# Side-chain swaps in an antibody Fv designed against excinuclease ABC subunit C

Target sequence: MNYFTYIIQSESTEKLYIGQTNNIQNRLLQHNSDISLSTKNKGPWKILFVKGFESRTEAILPEKKLKAFKNKQRILRWIELNSP

Starting Fv: VH: QVQLQQSGAELAKPGASVNLSCKASGYTYNVLYMHWVKQRPGQGLEWIGYIIINVGLISYNQQFKDKATLTADKSSSTAYMQLSRLTYEDSSVYYCAREVFDLSTLHHIIAVWGTGTTVTVSS VL: DVLMTQIPLSLPVSLGDQASISCRSSQNITSSGGVSFLEWYLQKPGQSPKLLIYKGSNRASGVPDRFSGSGSGTDFTLKISRVEAEDLGVYYCFQDLSKPYTFGSGTKLEIK

A model of the two together, with the target as the first chain:
Amino acid sequence: MNYFTYIIQSESTEKLYIGQTNNIQNRLLQHNSDISLSTKNKGPWKILFVKGFESRTEAILPEKKLKAFKNKQRILRWIELNSP
Amino acid sequence: QVQLQQSGAELAKPGASVNLSCKASGYTYNVLYMHWVKQRPGQGLEWIGYIIINVGLISYNQQFKDKATLTADKSSSTAYMQLSRLTYEDSSVYYCAREVFDLSTLHHIIAVWGTGTTVTVSS
Amino acid sequence: DVLMTQIPLSLPVSLGDQASISCRSSQNITSSGGVSFLEWYLQKPGQSPKLLIYKGSNRASGVPDRFSGSGSGTDFTLKISRVEAEDLGVYYCFQDLSKPYTFGSGTKLEIK
Repeated sequence: MNYFTYIIQSESTEKLYIGQTNNIQNRLLQHNSDISLSTKNKGPWKILFVKGFESRTEAILPEKKLKAFKNKQRILRWIELNSP
Repeated sequence: QVQLQQSGAELAKPGASVNLSCKASGYTYNVLYMHWVKQRPGQGLEWIGYIIINVGLISYNQQFKDKATLTADKSSSTAYMQLSRLTYEDSSVYYCAREVFDLSTLHHIIAVWGTGTTVTVSS
Repeated sequence: DVLMTQIPLSLPVSLGDQASISCRSSQNITSSGGVSFLEWYLQKPGQSPKLLIYKGSNRASGVPDRFSGSGSGTDFTLKISRVEAEDLGVYYCFQDLSKPYTFGSGTKLEIK
């Protein structure tokens, strides 16, 4: 599995960020540095959810669905339902 | 309740390696941060690092990066720590500790500790 | 590395006393969002550490309200309003903002 949908949470603000990547380690490092504009100065970030997929197209679908919720509680419930 | 089951005491000679395990049981989210902590006899606590079990992503305290190797088996929710090239200074109790994400508080906190594994390095 | 300095190292008390333990960090461990990355743990003799306070001032589940945490920036305090026998042991502060994460040297709460 080469592609990932992930959800991270700011420990300082409790805000969620939803993304897709082919390298979860590098992407988390970027979020925890001041490089990514969308998460800058809101670190540290922790991973709440990660799921791997065989293609980028498959990984983008959950990303889009989660972003469309625009509701933290719905996202958290989705994580519970999609955890093992 | 969520519990951590650590492997039994280890007796080893200088220069050897030992493998410690820590199995999480109970409800577990998709992602589990498992920390490792060293405590020498009668002394304080030292953070070794963590592994994120589902992802295998690791963060080491630099002081331990050539001493400890963290691995995980996500299917069994088990974290492992190998201590290599043992010296007498590696004789300690080694704790695993997991983060808890509580939906009511929305916080990640290191809240659940294992009972520790004693490693004794002796000729 | 962030050095965590605890004062006092030993705190003899009588049961029912108030107790106060100080923890000072060598760097600011309060984020710009106002979250303090400071935990307090109690290690009773022969036991593993147990969480008391997280993020500076929040009591963990099941911790009695006689425990309170306060402070921000570099100066933090744990207070016990009325010490009970079950409170005896070594108290550690812990910072988890900056890697490597670090513990204080500990404060032993013991009977006079």

The target is excinuclease ABC subunit C from the Bacteroidota/Chlorobiota group, possibly a single domain of it. The site centres on a strand running from Lys46 to Val50. Around it lie a polar stretch from Gln9 to Glu14 and a helix bearing Leu76, Ile79 and Glu80.

Binder residues are marked HC (heavy chain) or LC (light chain), and unmarked residues belong to the target. Numbering is sequential along each chain. All structures and binding effects described here are computed, and none has been measured.

## Round 1: glutamine in place of HC Asn54

HC Asn54, in CDR-H2, only grazes Val50. With glutamine, predicted binding is essentially unchanged, and the starting design remains the parent, the best design so far. The longer amide finds no steady partner, which suggests that this position contributes little.

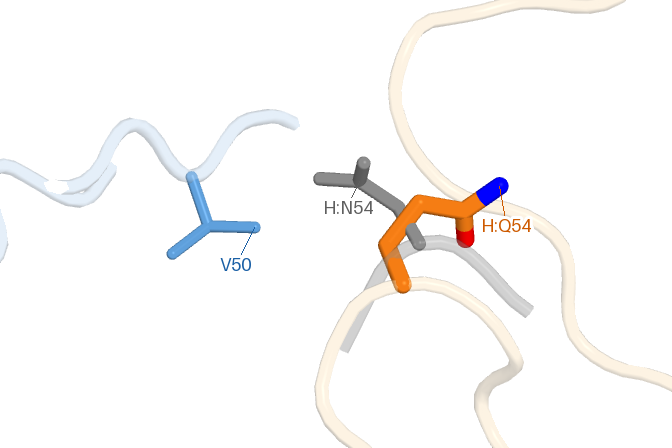
Glutamine in place of HC Asn54 near Val50, with the old side chain gray, the new one orange and the target blue. Throughout, dashed lines are the polar contacts of just the one model drawn; the text counts only contacts that most of the models share.

## Round 2: lysine in place of HC His107

HC His107, in CDR-H3, makes marginal contact with Glu14. The swap improves predicted binding and is carried forward. Lysine forms a salt bridge with Glu14, probably because it has more reach than histidine and a more dependable positive charge. Elsewhere, LC Ser31 and the LC Gly33 backbone gain hydrogen bonds to Ser12, while some packing on the helix is lost.

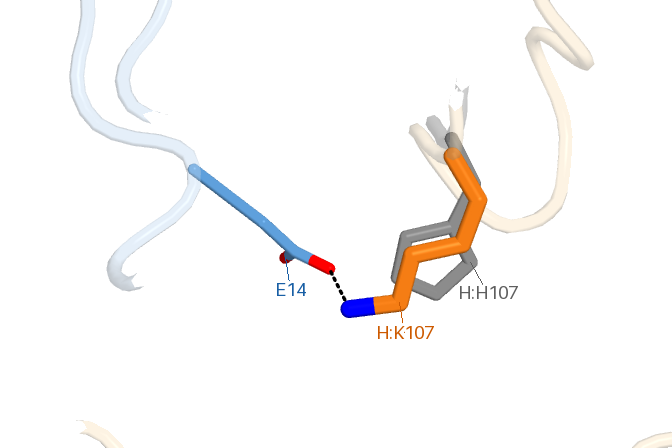
Lysine in place of HC His107, with target Glu14.

## Round 3: lysine in place of HC Tyr29

In this parent, HC Tyr29 of CDR-H1 brushes Glu80, Ser83 and Pro84. Predicted binding stays about level, so tyrosine is retained. Lysine touches the same residues just as lightly and forms no salt bridge with Glu80. Merely lying near an opposite charge appears insufficient.

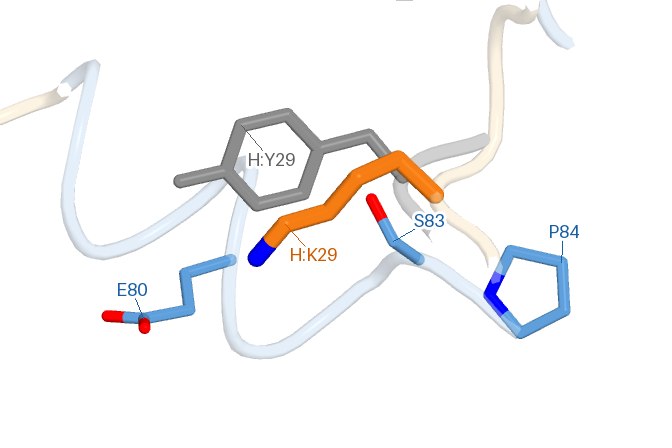
Lysine in place of HC Tyr29, with target Glu80, Ser83 and Pro84.

## Round 4: arginine in place of HC Leu103

HC Leu103, in CDR-H3, rests against Glu80. Predicted binding is improved, and this variant becomes the parent. Arginine forms a salt bridge with Glu80, hydrogen-bonds to the side chain and backbone of Gln73, and lies along Leu76, Arg77 and Glu80. It likely suits this helix because its aliphatic stem can pack while its charged tip pairs with the acid.

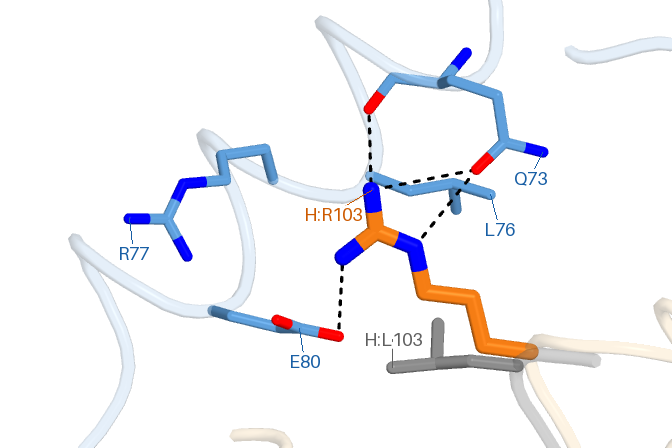
Arginine in place of HC Leu103, with target Gln73, Leu76, Arg77 and Glu80.

## Round 5: glycine in place of HC Phe101

The ring of HC Phe101, in CDR-H3, sits against Gln9, Leu48 and Leu76. Glycine greatly reduces predicted binding and is discarded. It makes no steady target contact, and the hydrogen bonds from HC Tyr29 to Glu80 and HC Arg103 to Gln73 also disappear. Removing the ring probably empties a largely hydrophobic space between strand and helix, and may loosen the loop.

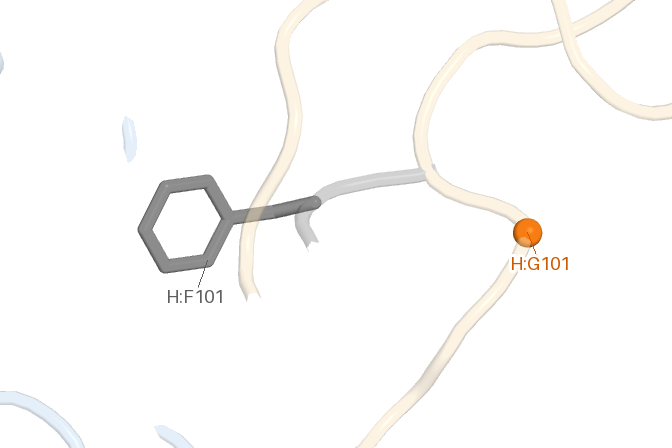
Glycine in place of HC Phe101, with the parent laid onto the new pose.

## Round 6: tyrosine in place of LC Gly33

LC Gly33, in CDR-L1, hydrogen-bonds to Ser12 through its backbone. There is no appreciable change in predicted binding, and the parent stands. Tyrosine packs against Ser12 and Thr13, but the backbone bond is lost, as is the packing of LC Ser31 on Ser12. The gains and losses may cancel.

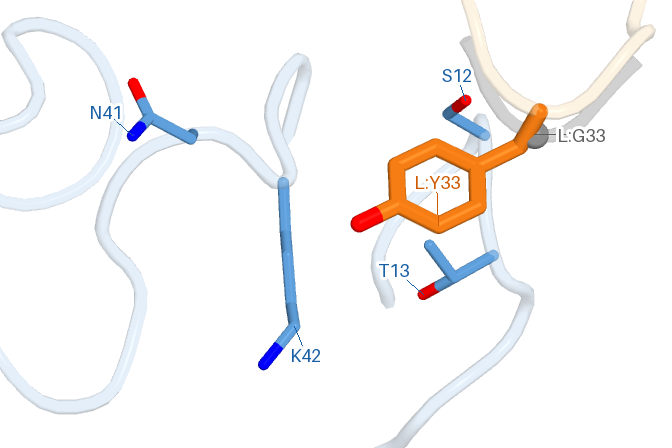
Tyrosine in place of LC Gly33, with target Ser12, Thr13, Asn41 and Lys42.

## Round 7: serine in place of HC Asn30, asparagine in place of HC His108, tryptophan in place of LC Phe37

HC Asn30 (CDR-H1) contacts Phe49 and Ser83, hydrogen-bonds to the Val50 backbone, and bonds to Ser83 through its own backbone. HC His108 (CDR-H3) hydrogen-bonds to Gln9 and lies against Glu11, Lys46 and Leu48. LC Phe37 (CDR-L1) meets Glu11 and Pro44.

Together the swaps sharply reduce predicted binding, and none is kept. HC Ser30 touches Phe49 and Pro84 but makes neither hydrogen bond, HC Asn108 only skims Gln9 and Lys46, and LC Trp37 keeps Glu11 alone. Contacts thin at all three positions, so the loss cannot be assigned to one.

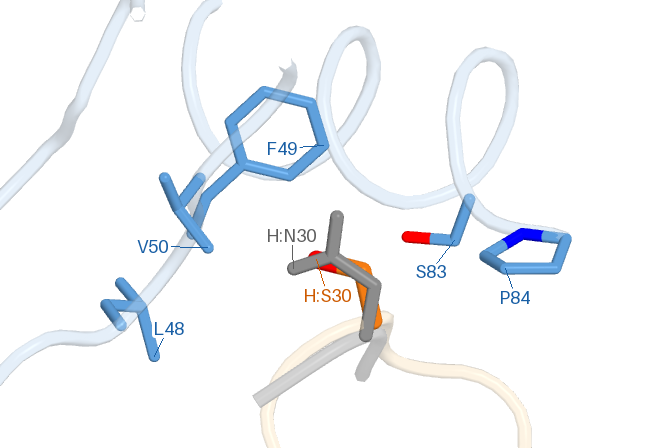
Serine in place of HC Asn30, with target Leu48, Phe49, Val50, Ser83 and Pro84.

## Round 8: lysine in place of HC Tyr29, with HC Arg103 present

In the current parent, HC Tyr29 packs against Ile79 and Glu80 and hydrogen-bonds to the latter. Predicted binding is about the same with lysine, which is not adopted. Only faint contacts with Ser83 and Pro84 remain, and HC Asn30 loses its backbone bond to Ser83. The contacts do not explain why these losses cost so little.

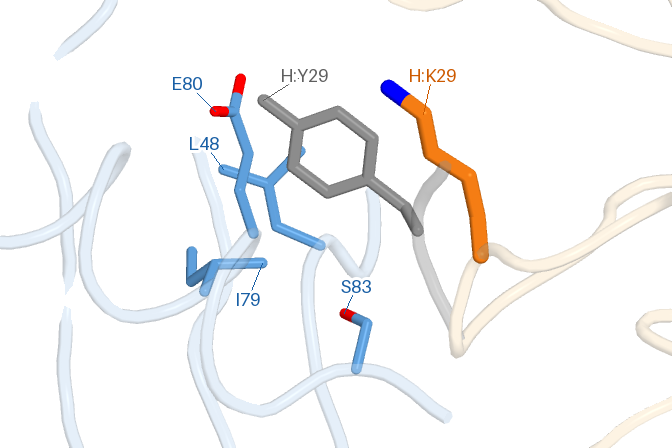
Lysine in place of HC Tyr29, with target Leu48, Ile79, Glu80 and Ser83.

## Round 9: leucine in place of LC Ser32

LC Ser32, in CDR-L1, lightly touches Ser12 and Asn41. The swap leaves predicted binding effectively unchanged, and serine stays. Leucine only grazes Ser12, and LC Ser31 stops packing there. This peripheral position seems to offer a hydrophobic side chain little to cover.

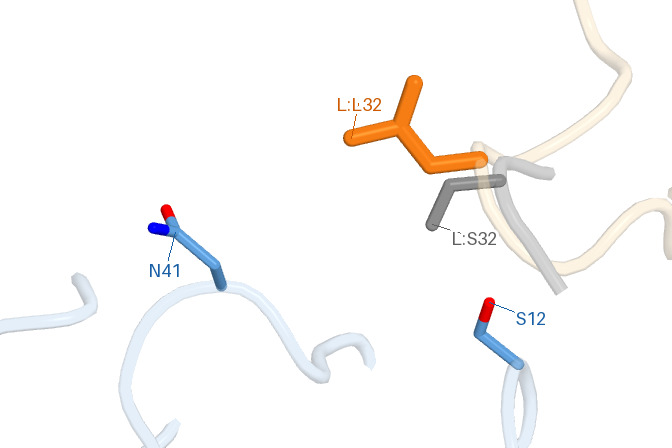
Leucine in place of LC Ser32, with target Ser12 and Asn41.

## Round 10: asparagine in place of LC Ser32

The same serine, with its slight contacts to Ser12 and Asn41, now gives way to an amide. Predicted binding holds steady, and the parent is kept. Like leucine, asparagine scarcely reaches Ser12, so polarity appears to matter little here.

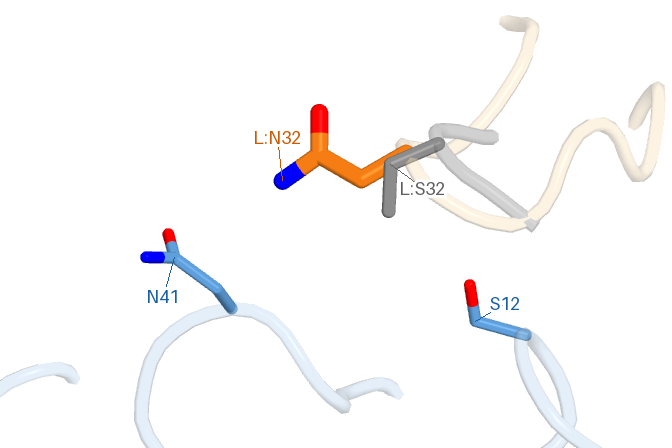
Asparagine in place of LC Ser32, with target Ser12 and Asn41.

## Round 11: serine in place of HC Asn30, threonine in place of HC Leu57, proline in place of HC Leu106

HC Asn30 engages Phe49, Val50 and Ser83 as before. HC Leu57 (CDR-H2) rests on Gln25 and Leu28, while HC Leu106 (CDR-H3) contacts Glu14 and makes a backbone hydrogen bond to Gln9.

Predicted binding is reduced, and the set is dropped. HC Ser30 keeps the backbone bond to Ser83 and meets Pro84, but loses Phe49 and Val50. HC Thr57 hardly reaches Gln25, whereas HC Pro106 preserves both of leucine's interactions. Elsewhere, HC Arg103 comes close to the like-charged Arg77. Lost packing and charge repulsion could both contribute, though no single swap is isolated.

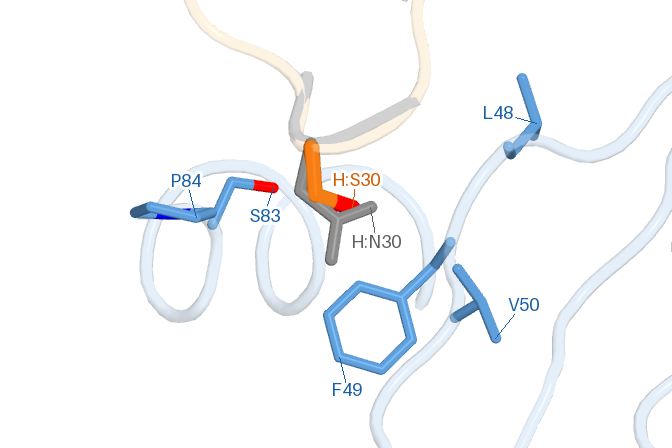
Serine in place of HC Asn30, with target Leu48, Phe49, Val50, Ser83 and Pro84.

## Round 12: histidine in place of LC Gly33

LC Gly33 supplies a backbone hydrogen bond to Ser12. Histidine makes little difference to predicted binding and is not retained. It forms its own hydrogen bond to Ser12 and leans on Thr13, while LC Ser31 loses its packing on Ser12. This looks like an even exchange.

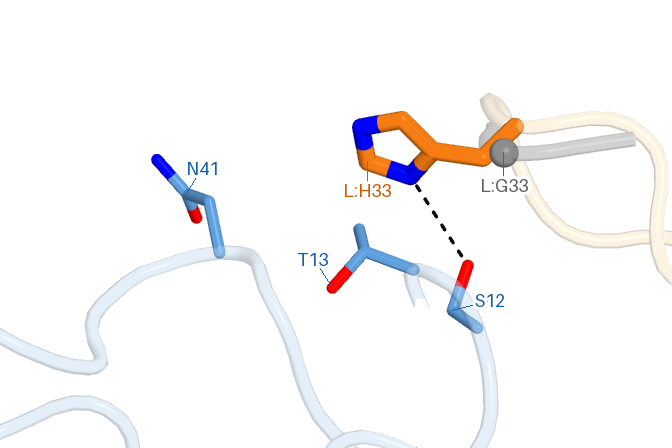
Histidine in place of LC Gly33, with target Ser12, Thr13 and Asn41.

## Round 13: valine in place of HC Phe101

HC Phe101 spans Gln9, Leu48 and Leu76. Valine reduces predicted binding, so phenylalanine remains. The smaller side chain reaches only Leu48, and HC Tyr29 and HC Arg103 again lose hydrogen bonds to the helix. The penalty is milder than with glycine, consistent with partial filling of a space that suits a whole ring.

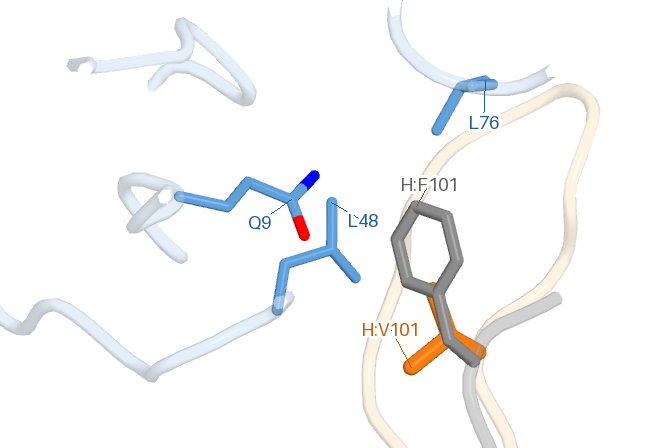
Valine in place of HC Phe101, with target Gln9, Leu48 and Leu76.

## Round 14: tryptophan in place of HC Tyr33

HC Tyr33, in CDR-H1, lies against Lys46 and hydrogen-bonds to the Ile47 backbone. Predicted binding is greatly reduced, and the swap is rejected. Tryptophan keeps both interactions, although LC Ser31 and LC Gly33 lose their hydrogen bonds to Ser12. The bulkier ring may shift how the Fv sits, but its own contacts do not account for so large a drop.

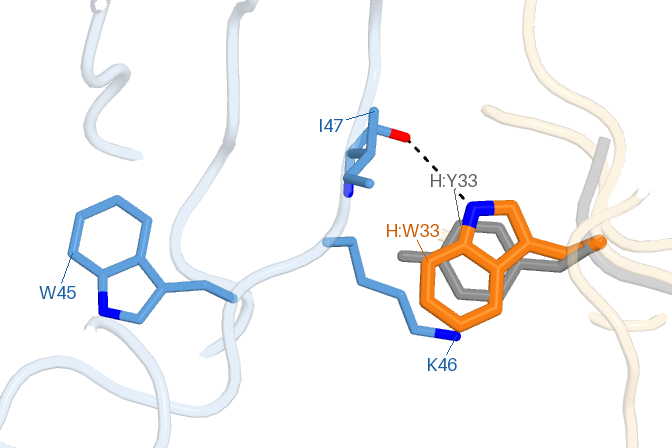
Tryptophan in place of HC Tyr33, with target Trp45, Lys46 and Ile47.

## Round 15: histidine in place of HC Tyr29

HC Tyr29 contacts Ile79 and Glu80, with a hydrogen bond to the acid. Predicted binding is roughly unchanged, leaving the parent as it is. Histidine merely brushes Pro84. Taken with the lysine results, this suggests that the tyrosine's contacts are dispensable in this parent.

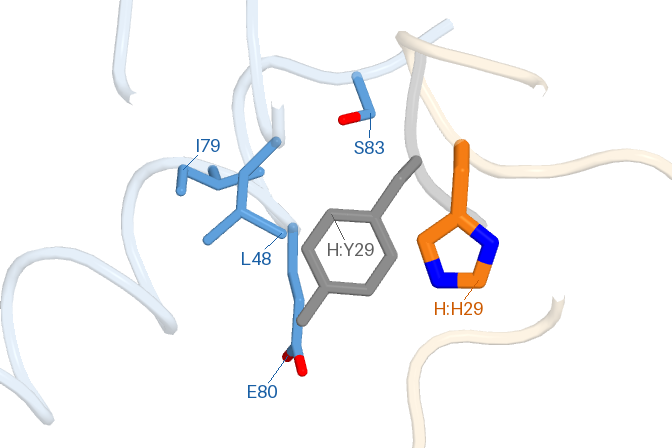
Histidine in place of HC Tyr29, with target Leu48, Ile79, Glu80 and Ser83.

## Round 16: glycine in place of HC Asn30, tyrosine in place of HC Phe101, phenylalanine in place of HC His108

HC Asn30 engages Phe49, Val50 and Ser83, and HC Phe101 sits against Gln9, Leu48 and Leu76. HC His108 hydrogen-bonds to Gln9 and contacts Glu11, Lys46 and Leu48.

The combination improves predicted binding, and all three swaps enter the parent. HC Tyr101 keeps the ring's packing and adds a hydrogen bond to Gln9. HC Phe108 lacks histidine's bond to Gln9 but extends its packing to Ile47. HC Gly30 retains only the backbone bond to Ser83, while neighbouring HC Val31 gains a backbone-to-backbone hydrogen bond with Leu48. HC Tyr29 shifts its hydrogen bond from Glu80 to the Leu76 backbone. A closer fit along the central strand is a plausible cause, but the credit belongs to the set.

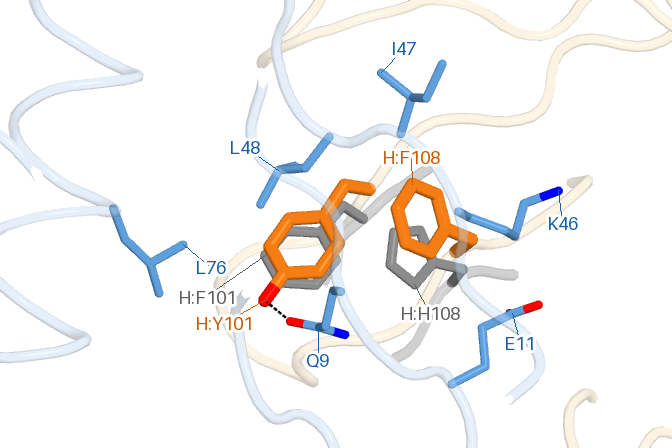
Phenylalanine in place of HC His108 and tyrosine in place of HC Phe101, with target Gln9, Glu11, Lys46, Ile47, Leu48 and Leu76.

## Round 17: glutamine in place of LC Gly33

LC Gly33 still bonds to Ser12 through its backbone. With glutamine, predicted binding is much the same, and glycine is kept. Packing against Ser12 and Thr13 replaces the hydrogen bond, apparently another even trade.

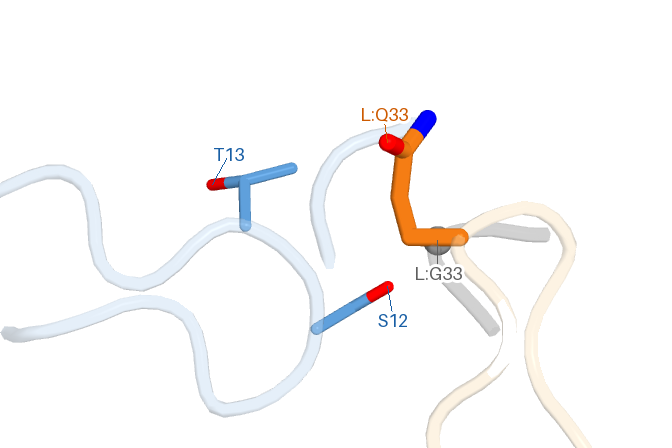
Glutamine in place of LC Gly33, with target Ser12 and Thr13.

## The final design and what the target favors

The best design comes from round 16 and carries HC Gly30, HC Tyr101, HC Arg103, HC Lys107 and HC Phe108. Its predicted binding is greatly improved over the start, and its interface is modelled with confidence.

Final Fv: VH: QVQLQQSGAELAKPGASVNLSCKASGYTYGVLYMHWVKQRPGQGLEWIGYIIINVGLISYNQQFKDKATLTADKSSSTAYMQLSRLTYEDSSVYYCAREVYDRSTLKFIIAVWGTGTTVTVSS VL: DVLMTQIPLSLPVSLGDQASISCRSSQNITSSGGVSFLEWYLQKPGQSPKLLIYKGSNRASGVPDRFSGSGSGTDFTLKISRVEAEDLGVYYCFQDLSKPYTFGSGTKLEIK

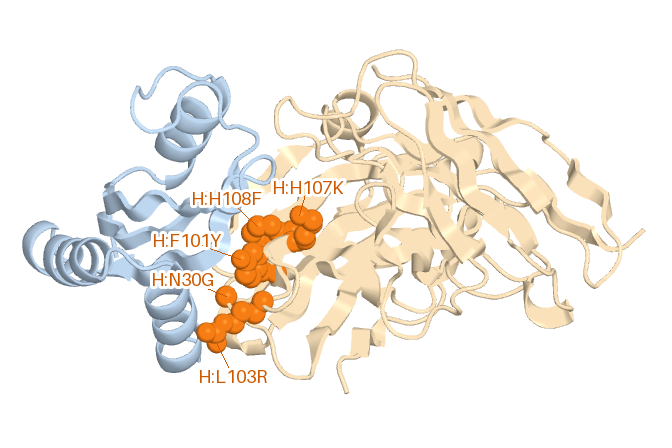
The final complex, with the target pale blue, the binder pale orange and the side chains that differ from the start as orange spheres.

The predictions favor an aromatic core over the central strand. HC position 101 needs a ring that reaches Gln9, Leu48 and Leu76, and HC position 33 does much better with tyrosine than tryptophan beside Lys46 and Ile47. HC Tyr101, HC Phe108 and HC Gly30 are favored as a group, with their separate effects unknown. Around this core, the predictions favor long, positively charged side chains that reach the target's acids: lysine at HC 107 for Glu14 and arginine at HC 103 for Glu80.

The swaps tried at HC 29, HC 54, LC 32 and LC 33 offer no clear predicted gain. The changes to avoid, by these predictions, are a small residue at HC 101, tryptophan at HC 33, and the combinations that thin several contacts at once, which pair HC Ser30 with HC Asn108 and LC Trp37 or with HC Thr57 and HC Pro106.